# Changing a nanobody against Oxiana weak toxin

The target is Oxiana weak toxin from Naja: LTCLICPEKYCNKVHTCRNGEKICFKKFDQRKLLGKRYIRGCAATCPEAKPREIVECCSTDKCNH

The starting nanobody, numbered sequentially along its chain, is: EVQLVESGGGLVQPGGSLRLSCAASGRTSGILVNGWFRQAPGKGRELVASILVINGVTYYPDSVEGRFTISRDNAKRMVYLQMNSLRAEDTAVYYCAALVRGRSGRDEEYWGQGTQVTVSS

The two are predicted to dock like this:
């Protein structure tokens, strides 16, 4: 599984997930609506969203656009 | 696919109030975040309020905290910015914005054309 890792809206940097990491995630912080608004990466389970965050998870290569 | 139209701007005295409205149309079911930005002449666009659709949590920068309030009326597809205790430095063009989940999973930004707010003694 490969996941995107950039903080920007458009992303072309990838990371190959470790064994046991079966999902890609994307976190968004509402304070950073413009610019570098995302945290992206690999995970074993979908991270929990904090109150100001939207977290989305997916399981195909580079799905966390 | 989302259109945003601002209204309610105008000329107001310091200490006064204005309520801005933003009407949304098109594919509004995909909206994740609504926000208000402002841009004074010669300056960059700055966020003044945002609200998450999923849980209603709001954010304001220190410059407007306690004076501005963002709200939504989902049934009317409206977003509002109540601006109280206005100051000369609040003079700017105010833009309604939405972050929208596209079909590809990419998030897309949509902007209104802006409404002028002028605070003048």
């Amino acid at each position: 599984l490969t996941c995107l890792i950039c903080p920007e809206k458009y992303c072309n940097k990838v990371h190959t997930c470790r064994n046991g990491e079966k999902i890609c995630f994307k976190k968004f912080d509402q304070r950073k609506l413009l610019g570098k608004r995302y945290i992206r990466g690999c995970a074993a389970t979908c991270p929990e969203a904090k109150p100001r965050e939207i977290v989305e998870c997916c399981s195909t290569d580079k799905c966390n656009h | 696919e989302v259109q945003l139209v601002e209204s309610g701007g105008g000329l107001v005295q310091p200490g006064g109030s204005l309520r801005l409205s933003c009407a949304a149309s098109g594919r509004t079911s995909g909206i994740l975040v609504n926000g208000w930005f402002r841009q004074a002449p010669g300056k960059g666009r700055e966020l003044v309020a945002s609200i998450l659709v999923i849980n209603g949590v709001t954010y304001y920068p220190d410059s407007v905290e306690g004076r501005f309030t963002i709200s939504r009326d989902n049934a009317k597809r409206m977003v509002y910015l109540q601006m109280n205790s206005l100051r000369a430095e609040d003079t700017a063009v105010y833009y309604c914005a939405a972050l929208v989940r596209g079909r590809s999973g990419r998030d897309e930004e949509y902007w209104g054309q802006g409404t002028q707010v002028t605070v003048s003694s």

Every structure and binding effect described here comes from computation, and none has been measured.

## T58R

What happens when the binder's Thr58, in CDR2, becomes arginine? The mutant performs about the same in silico, so the starting design remains the current lead. Threonine only grazes the target's Gln30, and the longer, charged arginine does no more.

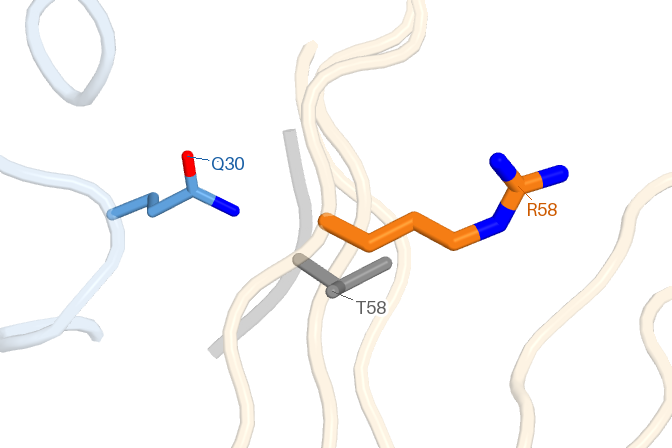
T58R beside target Gln30, with the old side chain gray, the new one orange and target residues blue. The close-ups each come from a single predicted structure, whose polar contacts are dashed; only those that persist from model to model count as bonds in the text.

## S50T

Does an extra methyl group matter at the binder's Ser50, also in CDR2? Expected affinity hardly moves, and serine stays. Ser50 hydrogen bonds with target Gln30 through both backbone and side-chain atoms. Threonine keeps the side-chain bond, loses those involving backbone and rests against target Leu33, which may be an even trade.

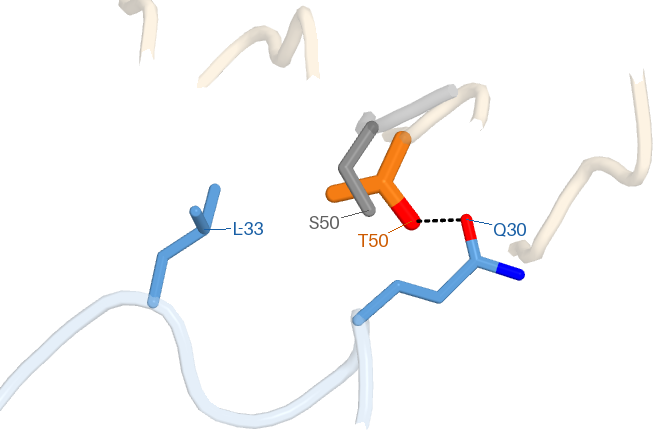
S50T with target Gln30 and Leu33.

## L99S and R101Q

Suppose CDR3 takes serine for Leu99 and glutamine for Arg101: what follows? This mutant underperforms badly in silico and is dropped. Leu99 lies against the target's Phe28 and Leu33, while Arg101 forms a salt bridge with target Glu56, despite the like charge of target Lys26 nearby. The mutant cannot be placed reliably on the toxin. Lost hydrophobic contact, lost charge pairing or both could be responsible.

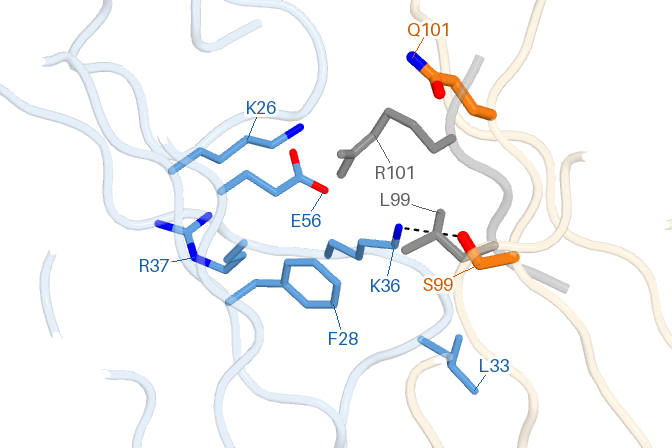
L99S and R101Q with target residues including Lys26, Phe28, Leu33 and Glu56.

## Y59R

Can arginine stand in for Tyr59 in CDR2? The change is expected to reduce affinity sharply, so tyrosine stays. Its ring rests on the target's Gln30 and Arg31, whereas the mutant has no dependable binding position. Putting a positive charge beside Arg31, in place of a flat packing surface, is a plausible cause.

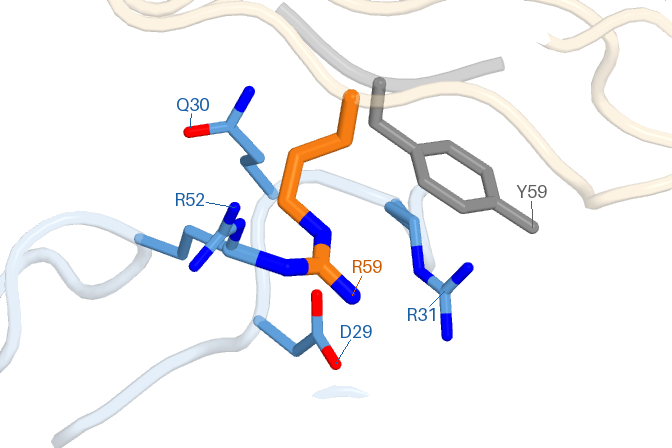
Y59R with target Asp29, Gln30, Arg31 and Arg52.

## V33L and D107H

What about leucine for Val33 in CDR1, together with histidine for Asp107 in CDR3? The pair outperforms the starting design in silico and becomes the current lead. Binder residue 33 keeps its contact with the target's own Leu33 and exchanges target Phe28 for Gln30.

Asp107 has a salt bridge to target Lys26 and a hydrogen bond to target Tyr38. Histidine gives up the bridge but settles against the target's Lys26, Phe28, Tyr38 and Glu56, hydrogen bonding to Tyr38 and Glu56. The binder's Arg101 also packs against Glu56 now and no longer sits close to Lys26. A polar ring seems suited to this mixed aromatic and charged patch, though neither change can be credited separately.

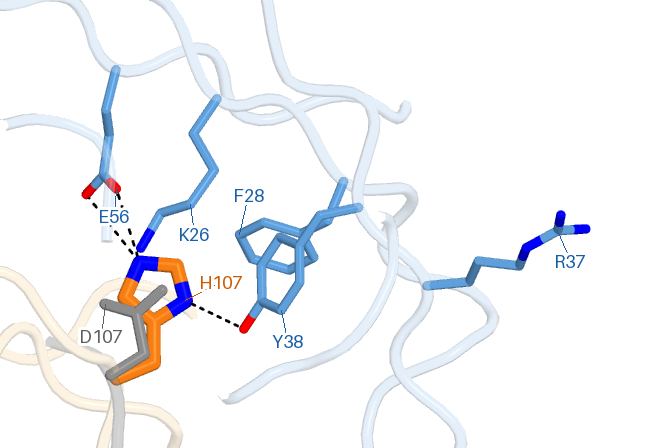
D107H with target Lys26, Phe28, Arg37, Tyr38 and Glu56.

## S50K

How does lysine fare in place of the binder's Ser50? It falls far short of the current lead in silico and is discarded. Serine hydrogen bonds with target Gln30, but with lysine no convincing complex emerges. Since threonine is tolerated, the likely trouble is length or charge in a confined space.

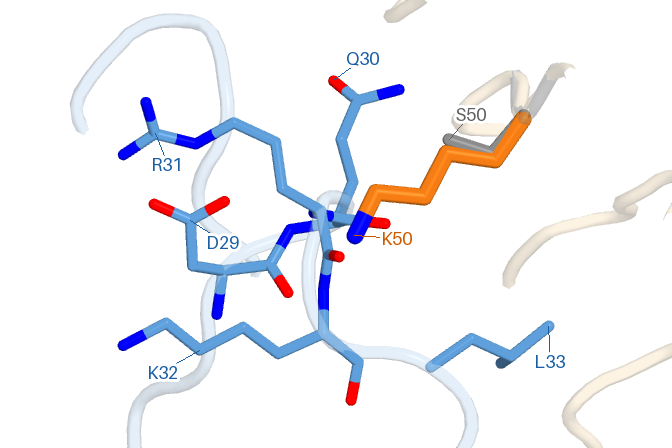
S50K laid onto the earlier design's pose, near target Gln30, Arg31, Lys32 and Leu33.

## L33R and T58N

What if the binder's Leu33 becomes arginine and its Thr58 asparagine? A large reduction in affinity is expected, and neither change is kept. The leucine touches target Gln30 and Leu33, while Thr58 only brushes target Gln30 and Arg52. The mutant's placement is uncertain. Forcing a charge against a hydrophobic neighbour is the more natural suspect, but asparagine is not tested alone.

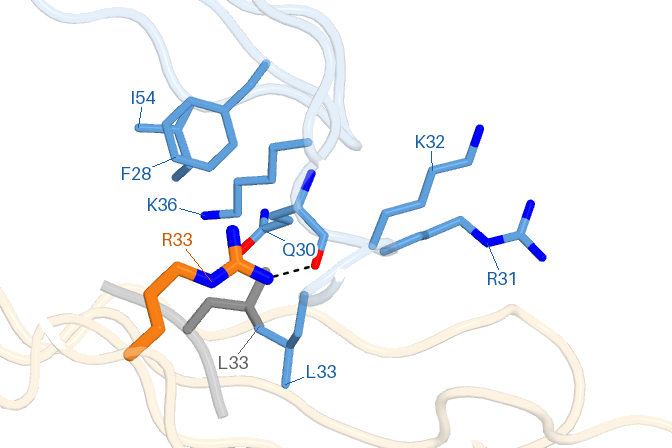
L33R with target residues including Phe28, Gln30 and Leu33.

## L52K and L99K

How does the binder respond to lysine at both Leu52 and Leu99? It underperforms heavily in silico, so both leucines stay. Leu52 contacts the target's Gln30, Arg52 and Ile54, and Leu99 its Phe28, Leu33 and Lys36. The mutant yields no trustworthy arrangement. Each site combines hydrophobic surface with a positive residue, which probably makes lysine a poor fit.

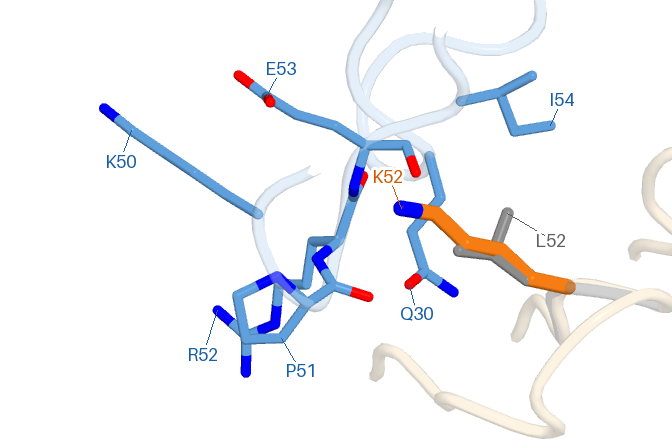
L52K laid onto the earlier design's pose, near target Gln30, Arg52 and Ile54.

## V57L and R106L

And if leucine replaces both Val57 in CDR2 and Arg106 in CDR3? This is expected to reduce affinity, and the current lead stands. The backbone of Val57 hydrogen bonds to target Gln30, whereas Leu57 merely skims target Gln30 and Arg52. The binder's Ser50 also loses its backbone-mediated bonds with Gln30. Leu106 still lies against target Tyr10 and His65, as arginine does. The visible losses centre on Gln30, although a cost from removing the arginine cannot be excluded.

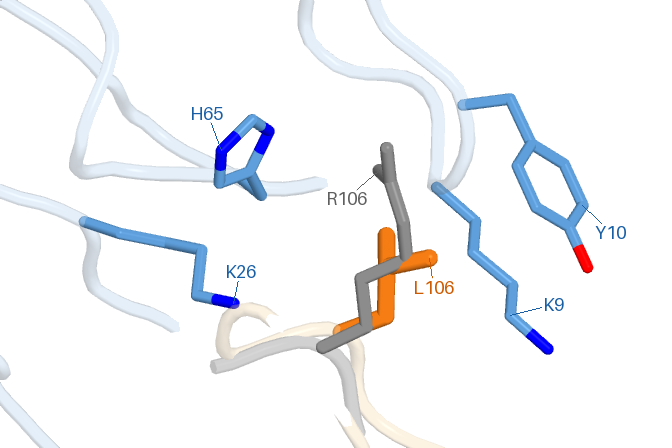
R106L with target Lys9, Tyr10, Lys26 and His65.

## R106G

What does glycine do in place of the binder's Arg106? The mutant underperforms by a wide margin in silico and is set aside. Glycine has no side chain to lay against target Tyr10 and His65, and no reliable complex is predicted. Losing that packing, perhaps along with a more flexible CDR3, could explain the result.

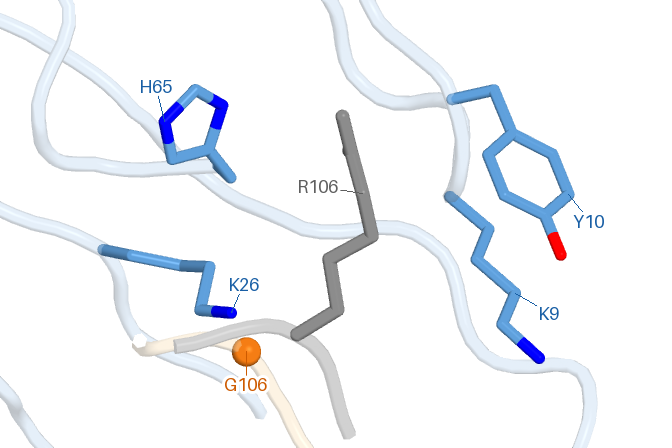
R106G with target Lys9, Tyr10, Lys26 and His65.

## L52N

Does it matter if the binder's Leu52 becomes asparagine? Predicted affinity is about level, and the current lead keeps leucine. Asparagine retains the contact with target Ile54 but not those with Gln30 and Arg52. The binder's Ser50 loses its bond to the Gln30 backbone, and its Tyr59 stops packing against Gln30. The contacts do not explain why these losses cost so little.

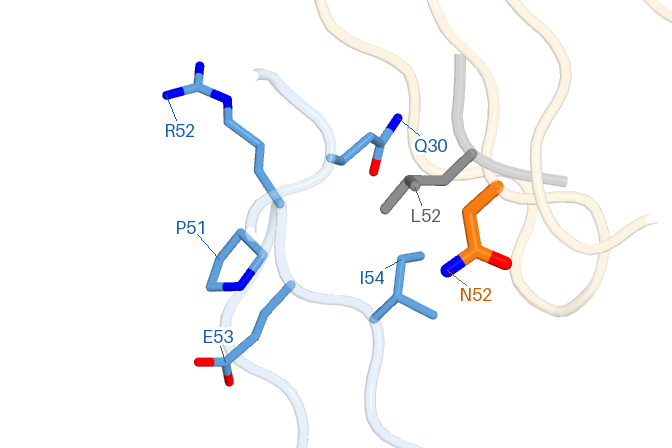
L52N with target Gln30, Pro51, Arg52, Glu53 and Ile54.

## L52E and R101E

What comes of glutamate at both Leu52 and Arg101 of the binder? The pair is expected to reduce affinity greatly and is not adopted. Leu52 ordinarily meets target Gln30, Arg52 and Ile54, and Arg101 pairs with target Glu56. The new contacts cannot be read with confidence. Reversing the charge at 101 would plausibly turn attraction into repulsion, and Glu52 may add its own cost.

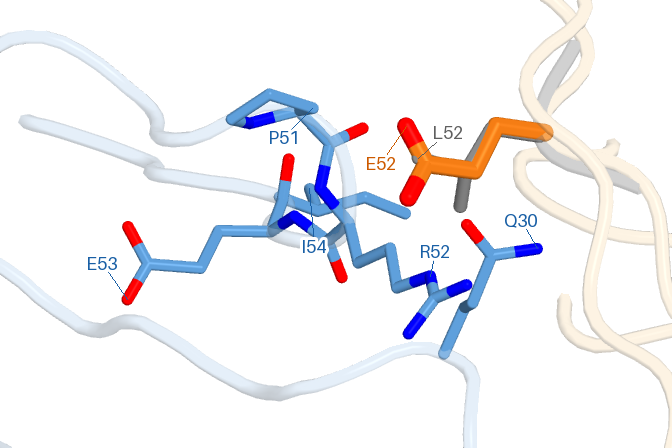
L52E laid onto the earlier design's pose, near target Gln30, Arg52, Glu53 and Ile54.

## L33S and L52E

How does that glutamate at 52 do alongside serine for the binder's Leu33? This mutant also underperforms severely in silico, leaving the current lead in place. No credible binding position is found. Serine probably cannot reproduce leucine's packing against target Gln30 and Leu33, but its effect cannot be separated from that of a charge beside target Ile54.

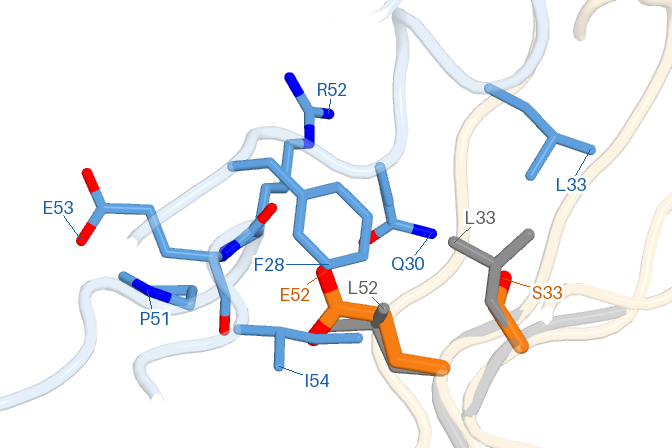
L52E and L33S laid onto the earlier design's pose, near target Phe28, Gln30, Leu33 and Ile54.

## E109M

What is the effect of methionine for Glu109 in CDR3? It is expected to enhance affinity, and the mutant becomes the current lead. A salt bridge with target Lys36 gives way to packing against target Leu33. Charged groups must shed water to pair up, so covering hydrophobic surface may be worth more here than the bridge.

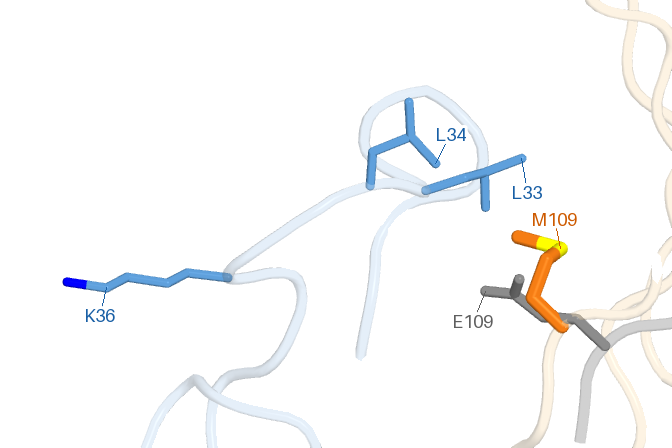
E109M with target Leu33, Leu34 and Lys36.

## E108K

What about reversing the charge next door, from the binder's Glu108 to lysine? The mutant roughly ties with the current lead in silico and is not carried forward. The salt bridge to target Lys9 becomes a glancing contact, while binder Asn55 gains a hydrogen bond to the backbone of target Pro51. The bridge may contribute little, or that gain may offset it.

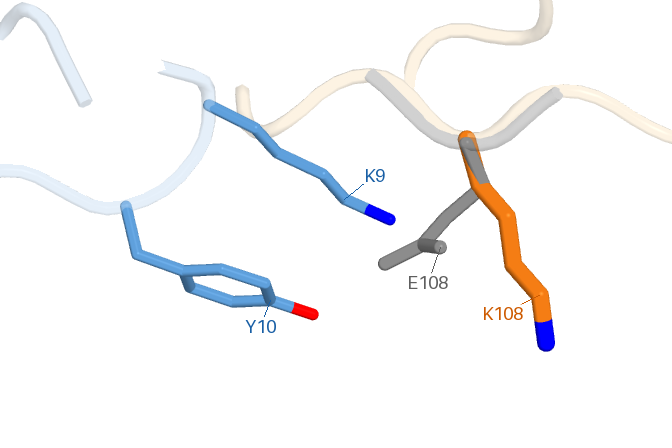
E108K with target Lys9 and Tyr10.

## I54R and T58R

Where do arginines at the binder's Ile54 and Thr58 take the design? Together they outperform the current lead in silico, and both are kept. Binder Ile54 has no consistent partner, but Arg54 hydrogen bonds to the backbone of target Lys50 and Glu53. The binder's Asn55 gains a bond to the backbone of target Pro51, and its Val57 packs against that proline.

Residue 58 still only grazes the target. Because T58R alone is neutral in the starting design, I54R is the likelier source of the gain, its long side chain being well suited to reaching backbone carbonyls.

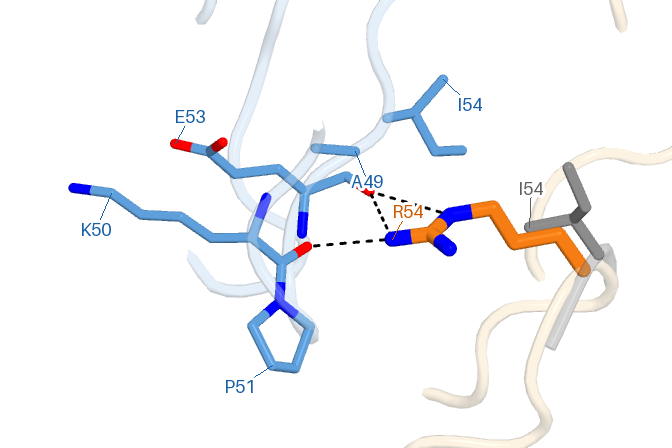
I54R with target Ala49, Lys50, Pro51, Glu53 and Ile54.

## S50P

How does proline behave in place of the binder's Ser50? The change is expected to enhance affinity and joins the current lead. Serine's hydrogen bond to target Gln30 is replaced by packing against the same residue, and binder Arg54 gains contact with target Ile54. With threonine neutral and lysine strongly disfavored, a compact fit seems to matter more here than a hydroxyl group.

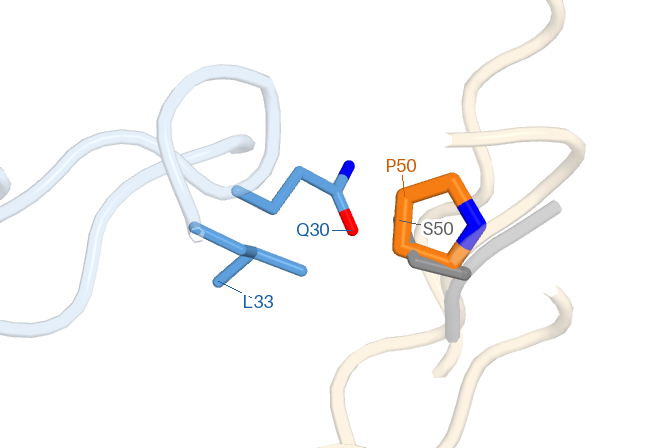
S50P with target Gln30 and Leu33.

## V33L, S50P, I54R, T58R, D107H and E109M together

The best design overall carries these changes and far outperforms the starting nanobody in silico, with a confidently predicted interface.

Its sequence is: EVQLVESGGGLVQPGGSLRLSCAASGRTSGILLNGWFRQAPGKGRELVAPILVRNGVRYYPDSVEGRFTISRDNAKRMVYLQMNSLRAEDTAVYYCAALVRGRSGRHEMYWGQGTQVTVSS

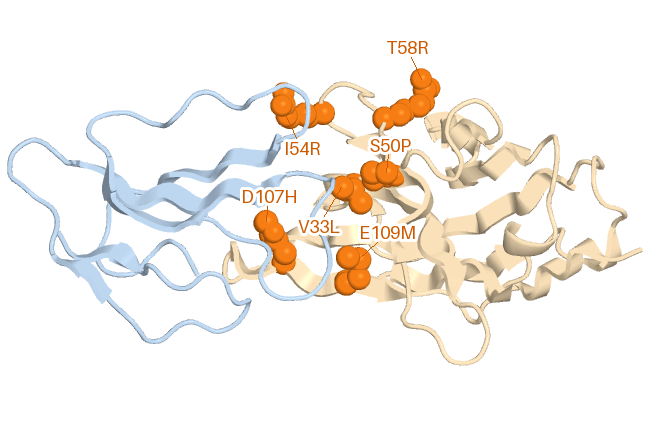
The whole final complex, with the target pale blue, the binder pale orange and side chains that differ from the start as orange spheres.

So what does this toxin want from a binder? The predictions favor hydrophobic cover for its Phe28, Leu33 and Leu34, supplied by the binder's Leu33 and Leu99 and by framework Phe37 and Trp111. Methionine is preferred to glutamate at binder position 109, although its contact with target Leu33 does not persist in the final model.

Around target Gln30 and Arg31, they favor a compact proline at binder position 50 and the ring of Tyr59, supported by Leu47, Leu52 and the backbone of Val57. Arginine at 54 and asparagine at 55 offer hydrogen bonds to the target backbone between Lys50 and Glu53.

In CDR3, the favored design pairs a positive Arg101 with target Glu56 and bonds the backbone of Gly105 to target Lys26. It lays a substantial side chain at 106 against target Tyr10 and His65, and sets the polar ring of His107 among target Phe28, Tyr38 and Glu56.

Binder positions 58 and 108 appear tolerant, and 52 accepts neutral asparagine. The predictions argue directly against lysine at 50, arginine at 59 and glycine at 106. On the less certain evidence of paired changes, they also discourage polar or charged residues at 33 and 99, a charge at 52, the loss of Arg101, and leucines at 57 and 106 together.